The binder in this exercise, a nanobody, covers a mixed surface on an NlpC/P60 domain-containing protein from an unclassified Endozoicomonas. The patch combines a short helical stretch near the N-terminus with a loop and strand from later in the chain, and its exposed hydrophobic side chains are bordered by charged ones.

Target sequence: MNIIPYLDRYWKKGEYDCWSLVREVYRQEAGIDLPVIVVDVDNLRDVLRAFTDEHNLSCWHPVPEPEHLCLAFFSPGRHHTTHCGIWLDIADGRFLHLPRNSFTVCEDRQGLERGGWVNPSFYRYSASSGVS

Starting nanobody: QVKLEESGGGLVQAGRSLRLSCAASEHLGSIQAMGWFRQAPGKERESVAVIDLDLGLTSYADSVKGRFTISRDNAKKTLYLQMNSLKPEDTAVYYCAAKEYGESEINSWGQGTQVTVSS

Modelled complex:
Amino acid sequence: MNIIPYLDRYWKKGEYDCWSLVREVYRQEAGIDLPVIVVDVDNLRDVLRAFTDEHNLSCWHPVPEPEHLCLAFFSPGRHHTTHCGIWLDIADGRFLHLPRNSFTVCEDRQGLERGGWVNPSFYRYSASSGVS
Amino acid sequence: QVKLEESGGGLVQAGRSLRLSCAASEHLGSIQAMGWFRQAPGKERESVAVIDLDLGLTSYADSVKGRFTISRDNAKKTLYLQMNSLKPEDTAVYYCAAKEYGESEINSWGQGTQVTVSS
Repeated sequence: MNIIPYLDRYWKKGEYDCWSLVREVYRQEAGIDLPVIVVDVDNLRDVLRAFTDEHNLSCWHPVPEPEHLCLAFFSPGRHHTTHCGIWLDIADGRFLHLPRNSFTVCEDRQGLERGGWVNPSFYRYSASSGVS
Repeated sequence: QVKLEESGGGLVQAGRSLRLSCAASEHLGSIQAMGWFRQAPGKERESVAVIDLDLGLTSYADSVKGRFTISRDNAKKTLYLQMNSLKPEDTAVYYCAAKEYGESEINSWGQGTQVTVSS
């Protein structure tokens, strides 16, 4: 996967955030149009409520180990906010994510921890359909 | 916290070249990523070029691809932007920015250098 197109994305309040980056990558790399979520991404409960729409929740399956292009939710170590990104099977595993007031970052778990993010949770996307 | 200072801006005719410099107060090894941004009058600040110092990857805005090149010199603690084939649309204040390891966001901005491209 070529990450170069995403590296110049810049965080902009109300226009482009960590979820916007995830949506762009899923559309470009997998052809999947994830929903726009209009919630306060600084609050884990609000983010999880945005995903509790039964269709969206049933599309995301927790996995114990990261897989290429899987969604990662980051726990706030020293932050009071939630954050998200994508795990990529490159360079022994990297997280592609867009922090507040930053450009896109591609870093390993140690880098995330230095930035105050810990204990990532991983989710695989699988569209489910009861009708063919 | 690293301090950044831009230089190399000026007035230049379209089709000509300029090289911007961004001098850092500290060794670049503390910096995870750096970039050049620009802001034209009455417009929002936009990303121009970014270098991920961990992976050694560079990325460019579509409007500057093939004309601009971001690079670094670790010994001089300096980030560069080589701007070739300049156009009037490139007229803006250019800013250097850095995100250091251990920071959750861009934590250093330069004060900017003016680039003016005349036809």

Residues are numbered sequentially along each chain, not by an antibody scheme. Every structure and every change in binding described here comes from computation, not experiment.

At the outset, target F103 is surrounded by binder A33, F37, V50, K99 and I106, while the binder's CDR2 lies against target I3, I4 and L7. Each step mutates the reference, meaning the best design so far, and is judged against it.

We begin with S59E+K99F+S104Y. Binder S59, in CDR2, hydrogen-bonds to the backbone of target I4 and rests against I4 and L7. In CDR3, K99 contacts target F103 and V105, and S104 grazes target H79, P99 and G115. When these mutations enter the reference, predicted binding declines sharply. No reliable bound structure emerges, so there are no new contacts to inspect. All three side chains grow bulkier and crowding is plausible, but we cannot single one out.

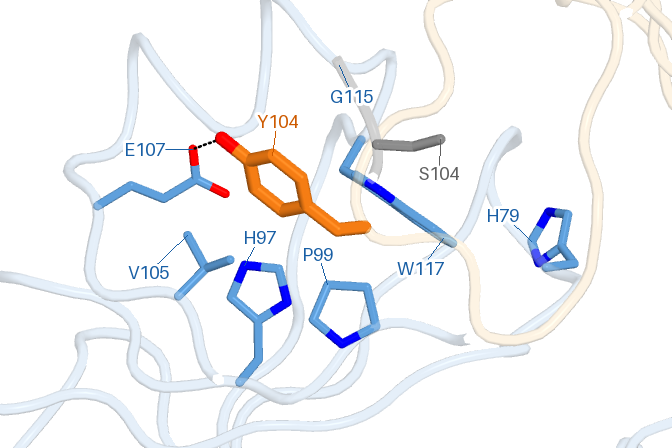
S104Y near target H79, P99, G115 and W117, with the old side chain in gray, the new one in orange and target residues in blue. Throughout, dashed lines are the polar contacts of just the one model drawn; the description keeps to bonds found in a majority of the models.

Next is A33I, in CDR1, where the alanine's methyl group touches target F103. Set against the reference, the variant has a large advantage in predicted binding. I33 keeps the F103 contact and also reaches target V105, so the larger hydrophobic side chain probably fills space that alanine leaves empty. Nearby, binder S47 gains contact with F103, while K99 loses it and W109 loses target Y10. A33I joins the reference.

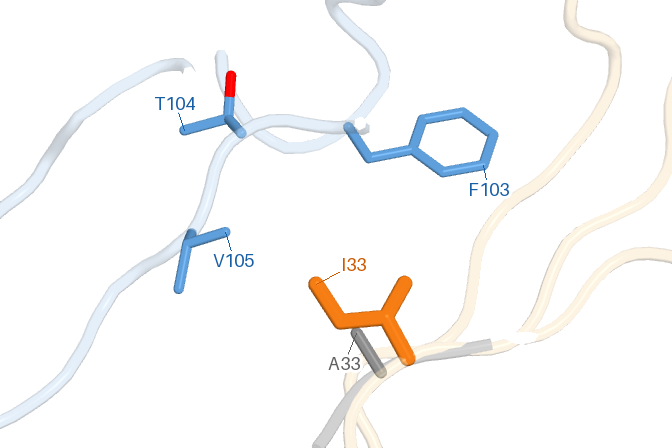
A33I beside target F103, T104 and V105.

Now consider K99L, at a CDR3 lysine that currently leans on target V105. The sequence containing it is predicted to bind far more loosely and cannot be placed on the target with confidence. Leucine looks like a natural partner for valine, and the contacts do not explain the loss. The reference keeps K99.

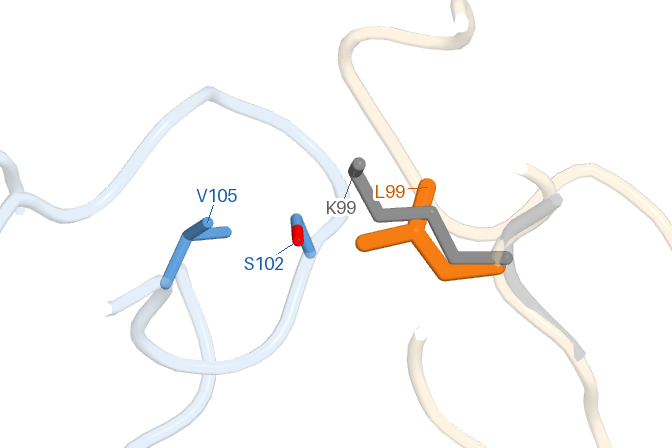
K99L overlaid on the reference pose, with target S102 and V105.

The binder is next changed by L55F+S59L+I106F. In CDR2, L55 touches target C106, and S59 adds its hydrogen bond to contacts with target I4, L7 and D8. In CDR3, I106 sits against target Y10 and F103 and shares a backbone hydrogen bond with N101. What follows for predicted binding is severe impairment, with no dependable pose. Leucine cannot make serine's side-chain hydrogen bond, and the two new rings may not fit. We discard the set.

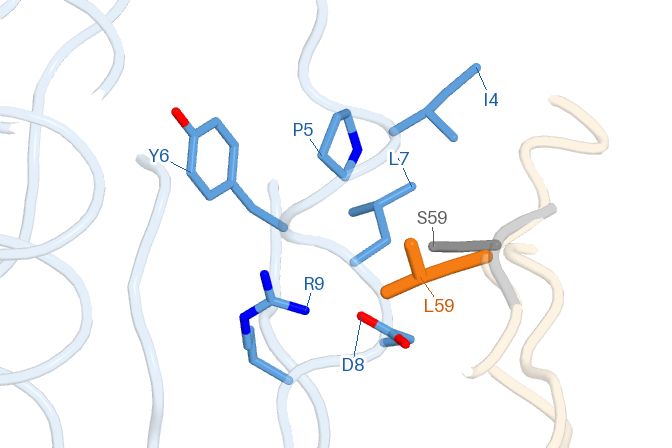
S59L overlaid on the reference pose, with target residues I4 through R9.

Take V50I+S59D, both in CDR2. V50 nestles among target L7, D8 and F103, and S59 holds the backbone of target I4. For this variant we would expect much weaker binding than the reference's, and its placement is uncertain. Aspartate brings a negative charge close to target D8, and isoleucine adds bulk at an already well-surrounded position. Either could be responsible, and neither is kept.

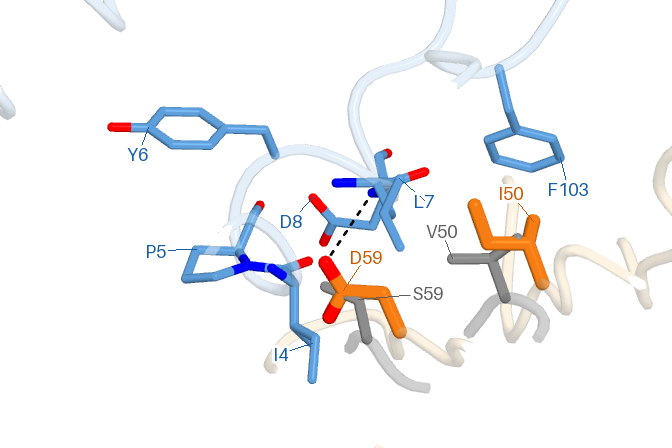
S59D and V50I with target I4, L7, D8 and F103.

G35A+L57I+S104E touches all three CDRs. G35 only brushes target F103, L57 covers target I3, I4 and L7, and S104 lies lightly against target P99, R100, S102 and G115. Compared with the reference, the set is predicted to reduce affinity greatly, and it is dropped.

Some of the new contacts look attractive: A35 presses on F103, E104 hydrogen-bonds to target H79 and touches W117, and K99 meets S102. However, I57 loses I3, I33 loses target V105, V50 loses L7, and S47 loses its hydrogen bond to the backbone of target D8. The additions seem to come at the expense of the existing fit.

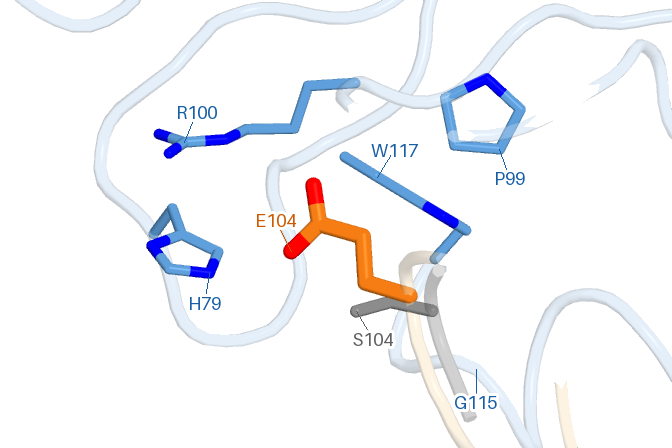
S104E among target H79, P99, R100, G115 and W117.

The following step is G35A+L55N, changing the CDR1 glycine at the edge of target F103 and the CDR2 leucine on target C106. With both introduced, computed binding falls steeply. A35 again contacts F103, but the polar N55 finds no lasting partner, and the neighboring binder D54 loses its salt bridge to target R94. Losing hydrophobic cover on C106 is one likely cost. Since G35A appears in two unfavorable sets, its methyl group may also intrude. The reference stands.

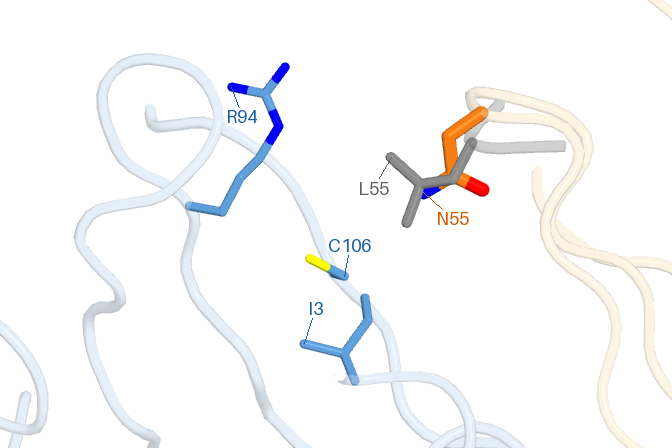
L55N with target I3, R94 and C106.

Staying in CDR2, we try D52T+D54E. D52 makes only glancing contact with target C106, and D54 forms the salt bridge to target R94. In predicted binding, the reference wins this comparison by a wide margin, and the variant has no trustworthy pose. Glutamate preserves the charge but changes its reach, and threonine might alter the loop's shape. These remain guesses, and both aspartates stay.

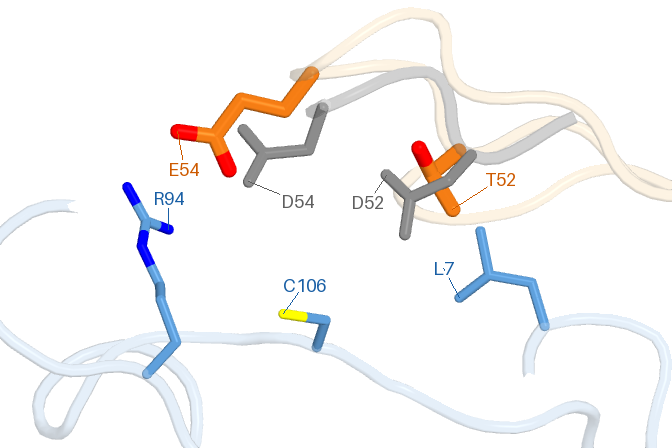
D52T and D54E with target L7, R94 and C106.

L57V shortens the CDR2 side chain that spans target I3, I4 and L7. The resulting sequence is predicted to bind more loosely. V57 retains only I4, and because this mutation comes alone, the lesson is fairly direct: leucine's reach appears necessary to cover all three hydrophobic residues. The partial coverage seen earlier with isoleucine agrees, and we keep L57.

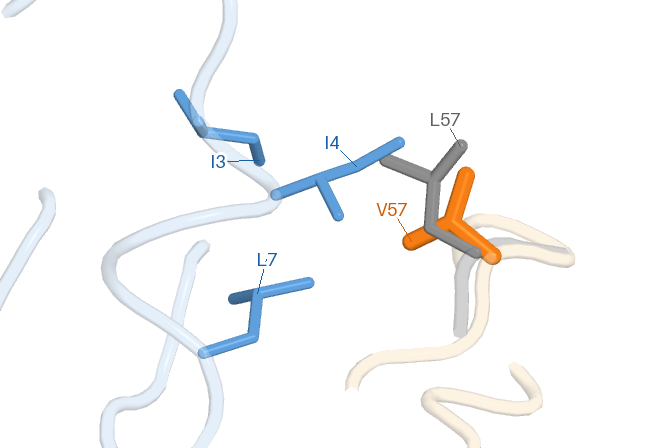
L57V facing target I3, I4 and L7.

We then apply G35E+I106V. G35 borders target F103, while I106 contacts target Y10 and F103 and pairs its backbone with N101. The computed consequence is a major impairment, without a credible bound arrangement. Valine removes just one carbon, whereas glutamate puts a long, charged side chain beside an aromatic ring where there was none. G35E is therefore the likelier cause, though the pair does not prove it. Neither carries forward from this step.

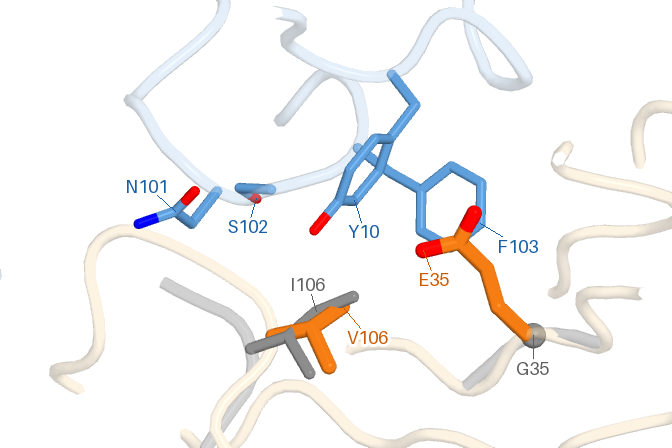
I106V and G35E overlaid on the reference pose, with target Y10, N101, S102 and F103.

Another combination is Q32E+G35V+S59N. In CDR1, Q32 hydrogen-bonds to target E107 and G35 skirts target F103, while S59 in CDR2 bonds to the backbone of target I4. We would expect this variant to bind far more weakly than the reference, and its position on the target is unresolved. E32 would face another negative charge, valine may crowd F103, and asparagine may not reproduce serine's geometry. The set is left behind.

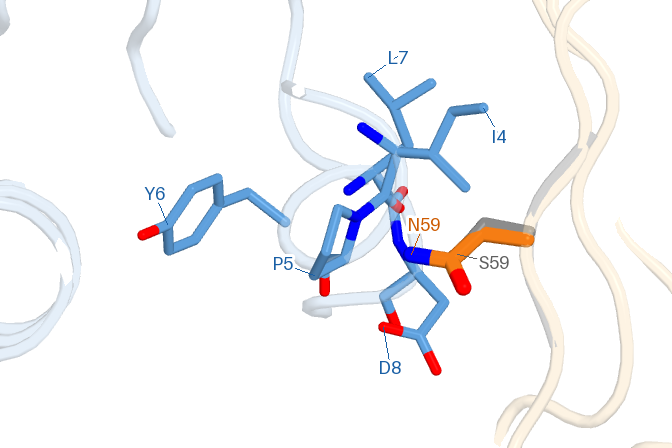
S59N overlaid on the reference pose, with target residues I4 through D8.

I106Y changes only the CDR3 isoleucine that rests on target Y10 and F103. Relative to the reference, it is predicted to lower affinity drastically, leaving no convincing pose. Aromatic neighbors do not guarantee room for another ring. Together with the earlier set containing I106F, this suggests a site too tight for one, so tyrosine is not adopted.

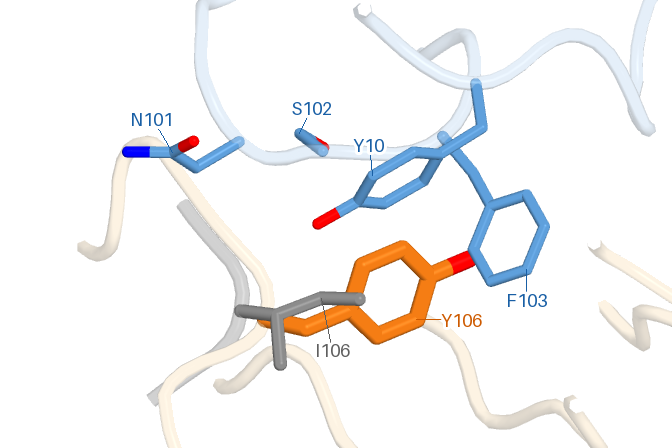
I106Y overlaid on the reference pose, with target Y10, N101, S102 and F103.

Now we test G29S+S30V+I106V. G29 and S30, in CDR1, have no persistent contact with the target, and I106 lies on target Y10 and F103. When the three are introduced, predicted binding improves. S29 and V30 remain off the interface, and V106 keeps both aromatic contacts and the backbone bond to target N101. The contacts thus offer no explanation, although a better-organized CDR1 or an easier fit at 106 is conceivable. All three enter the reference, and valine's acceptance here strengthens the earlier suspicion of G35E.

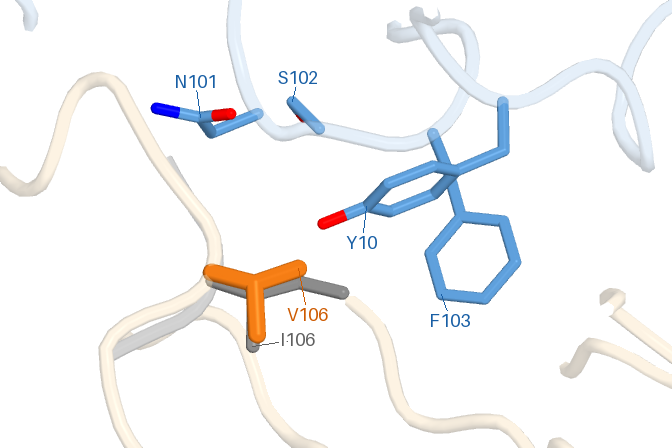
I106V with target Y10, N101, S102 and F103.

G56D+E100R alters charges in CDR2 and CDR3, at two positions with no regular target partner. Against the reference, predicted binding is essentially a tie. Neither new side chain engages the target, which probably explains the indifference, although a backbone hydrogen bond from binder G102 to target R78 disappears. The reference is unchanged.

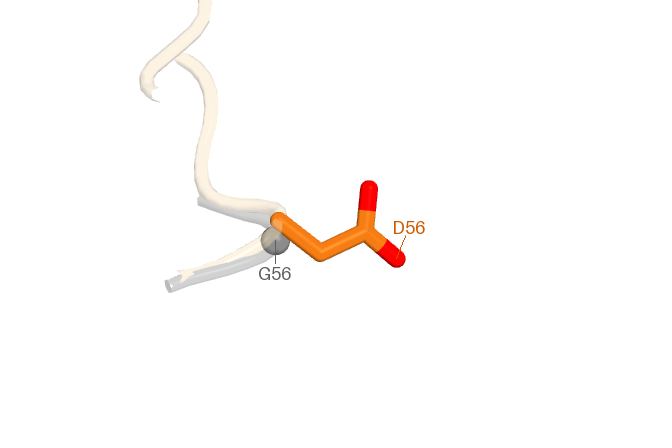
G56D, with no target residue close enough to be drawn.

In T58R+E100R+Y101F, the CDR2 threonine just reaches target I4, while in CDR3 E100 has no stable contact and Y101 now only grazes target R114. This sequence is predicted to bind about as tightly as the reference. R58 stays marginal, and R100 and F101 make no sustained contact. Binder V106 gains target S102, while the G102 bond to target R78 is again lost. These peripheral positions seem tolerant, but we have no gain to carry forward.

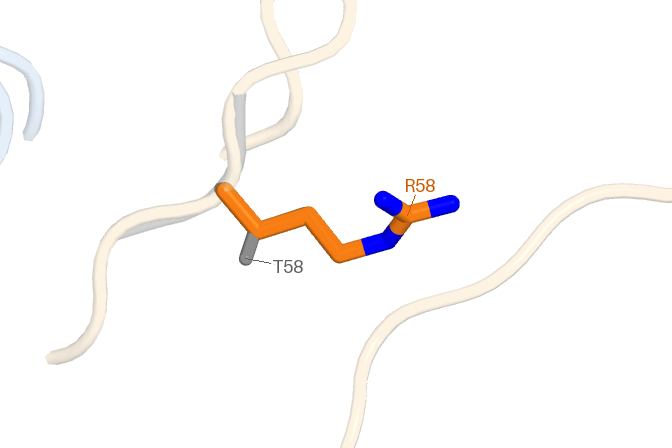
T58R, with no target residue near enough to appear.

The binder is now changed by K99L+Y101F, both in CDR3, where K99 touches target V105 and Y101 brushes target R114. The result is an enhancement of predicted binding, and both mutations join the reference. L99 contacts target F103 instead of V105, F101 stays clear of the target, and binder W109 regains target Y10. Meanwhile, V50 loses target L7 and D54 loses its salt bridge to target R94.

Better hydrophobic enclosure of F103 may outweigh these losses. Yet K99L alone was strongly unfavorable earlier, so its effect seems to depend on Y101F, on the intervening G29S+S30V+I106V, or on both. A mutation's result in one background need not transfer to another.

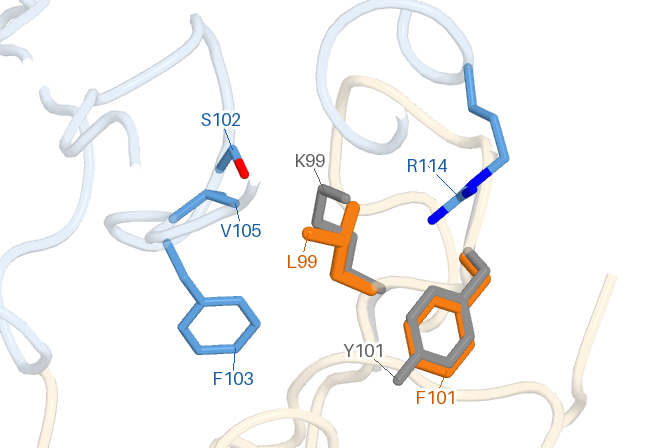
K99L and Y101F with target S102, F103, V105 and R114.

I33F replaces the CDR1 isoleucine that bridges target F103 and V105. Our expectation for this variant is much weaker binding than the reference's, and no pose can be assigned reliably. The space that accepts isoleucine is probably too small, or the wrong shape, for a rigid ring. I33 stays.

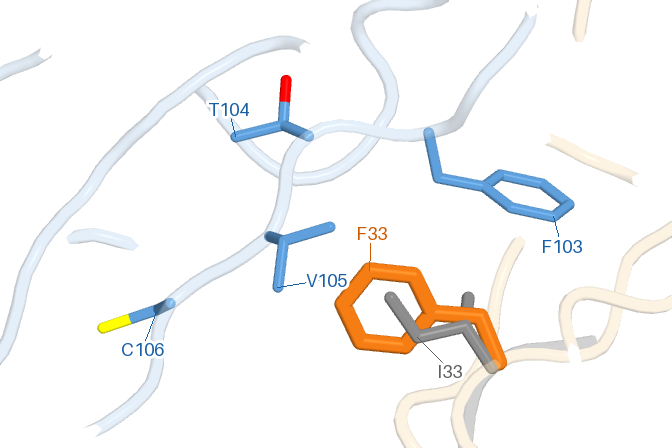
I33F overlaid on the reference pose, with target F103, T104, V105 and C106.

With I33P+T58K, we change the same contact to target F103 and V105, along with the CDR2 threonine at the fringe of target I4. Compared with the reference, the pair is predicted to cut affinity heavily, and the bound structure is in doubt. Position 58 accepted arginine in an earlier set, so proline is the stronger suspect: it reaches less far than isoleucine and constrains the backbone. Neither mutation is retained.

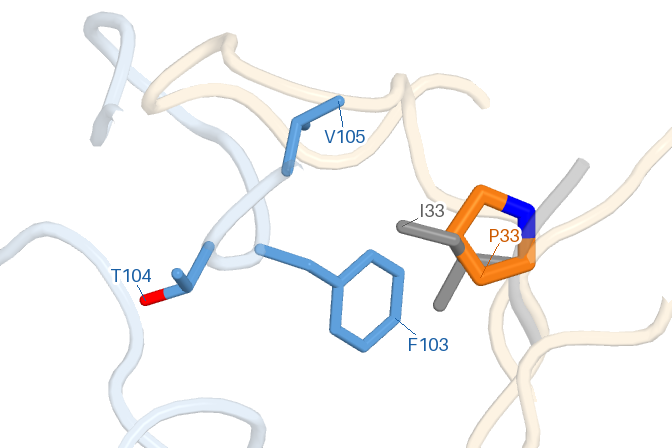
I33P overlaid on the reference pose, with target F103, T104 and V105.

The best design overall is the starting nanobody with G29S+S30V+A33I+K99L+Y101F+I106V. It is predicted to bind far better than the start, and its interface is modelled with confidence.

Final sequence: QVKLEESGGGLVQAGRSLRLSCAASEHLSVIQIMGWFRQAPGKERESVAVIDLDLGLTSYADSVKGRFTISRDNAKKTLYLQMNSLKPEDTAVYYCAALEFGESEVNSWGQGTQVTVSS

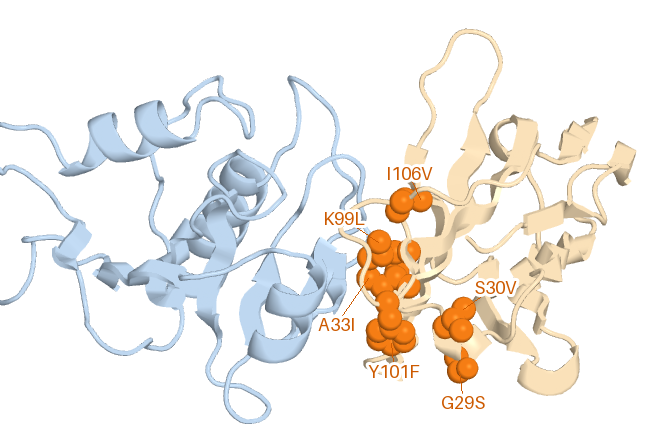
The final complex, with the target in pale blue, the binder in pale orange and the side chains that differ from the start as orange spheres.

For this target, the predictions favor a close-fitting hydrophobic collar around F103, supplied by binder I33, F37, V50, L99 and V106, with F37, V106 and W109 also covering target Y10. Isoleucine at 33 has the clearest individual support. Position 106 suits valine or isoleucine, and leucine at 99 is favored only in the company of other mutations. Aromatic rings at 33 or 106 are best avoided, as is probably any side chain at 35, although that glycine was only ever changed in combination.

In CDR2, the predictions favor leucine at 57 to span target I3, I4 and L7. They also support keeping L55 on target C106 and the small, hydrogen-bonding S59 at the I4 backbone, again on evidence from combined mutations. Around this core, the preferred design has hydrogen bonds from binder Q32 to target E107 and from S47 and A61 to target D8, links from E105 and the V106 backbone to target N101, and salt bridges from E44 to target K12 and E105 to target R100. New acidic side chains facing target D8, F103 or E107 look risky, while charge changes at binder 56, 58 and 100 appear tolerated but bring no predicted benefit.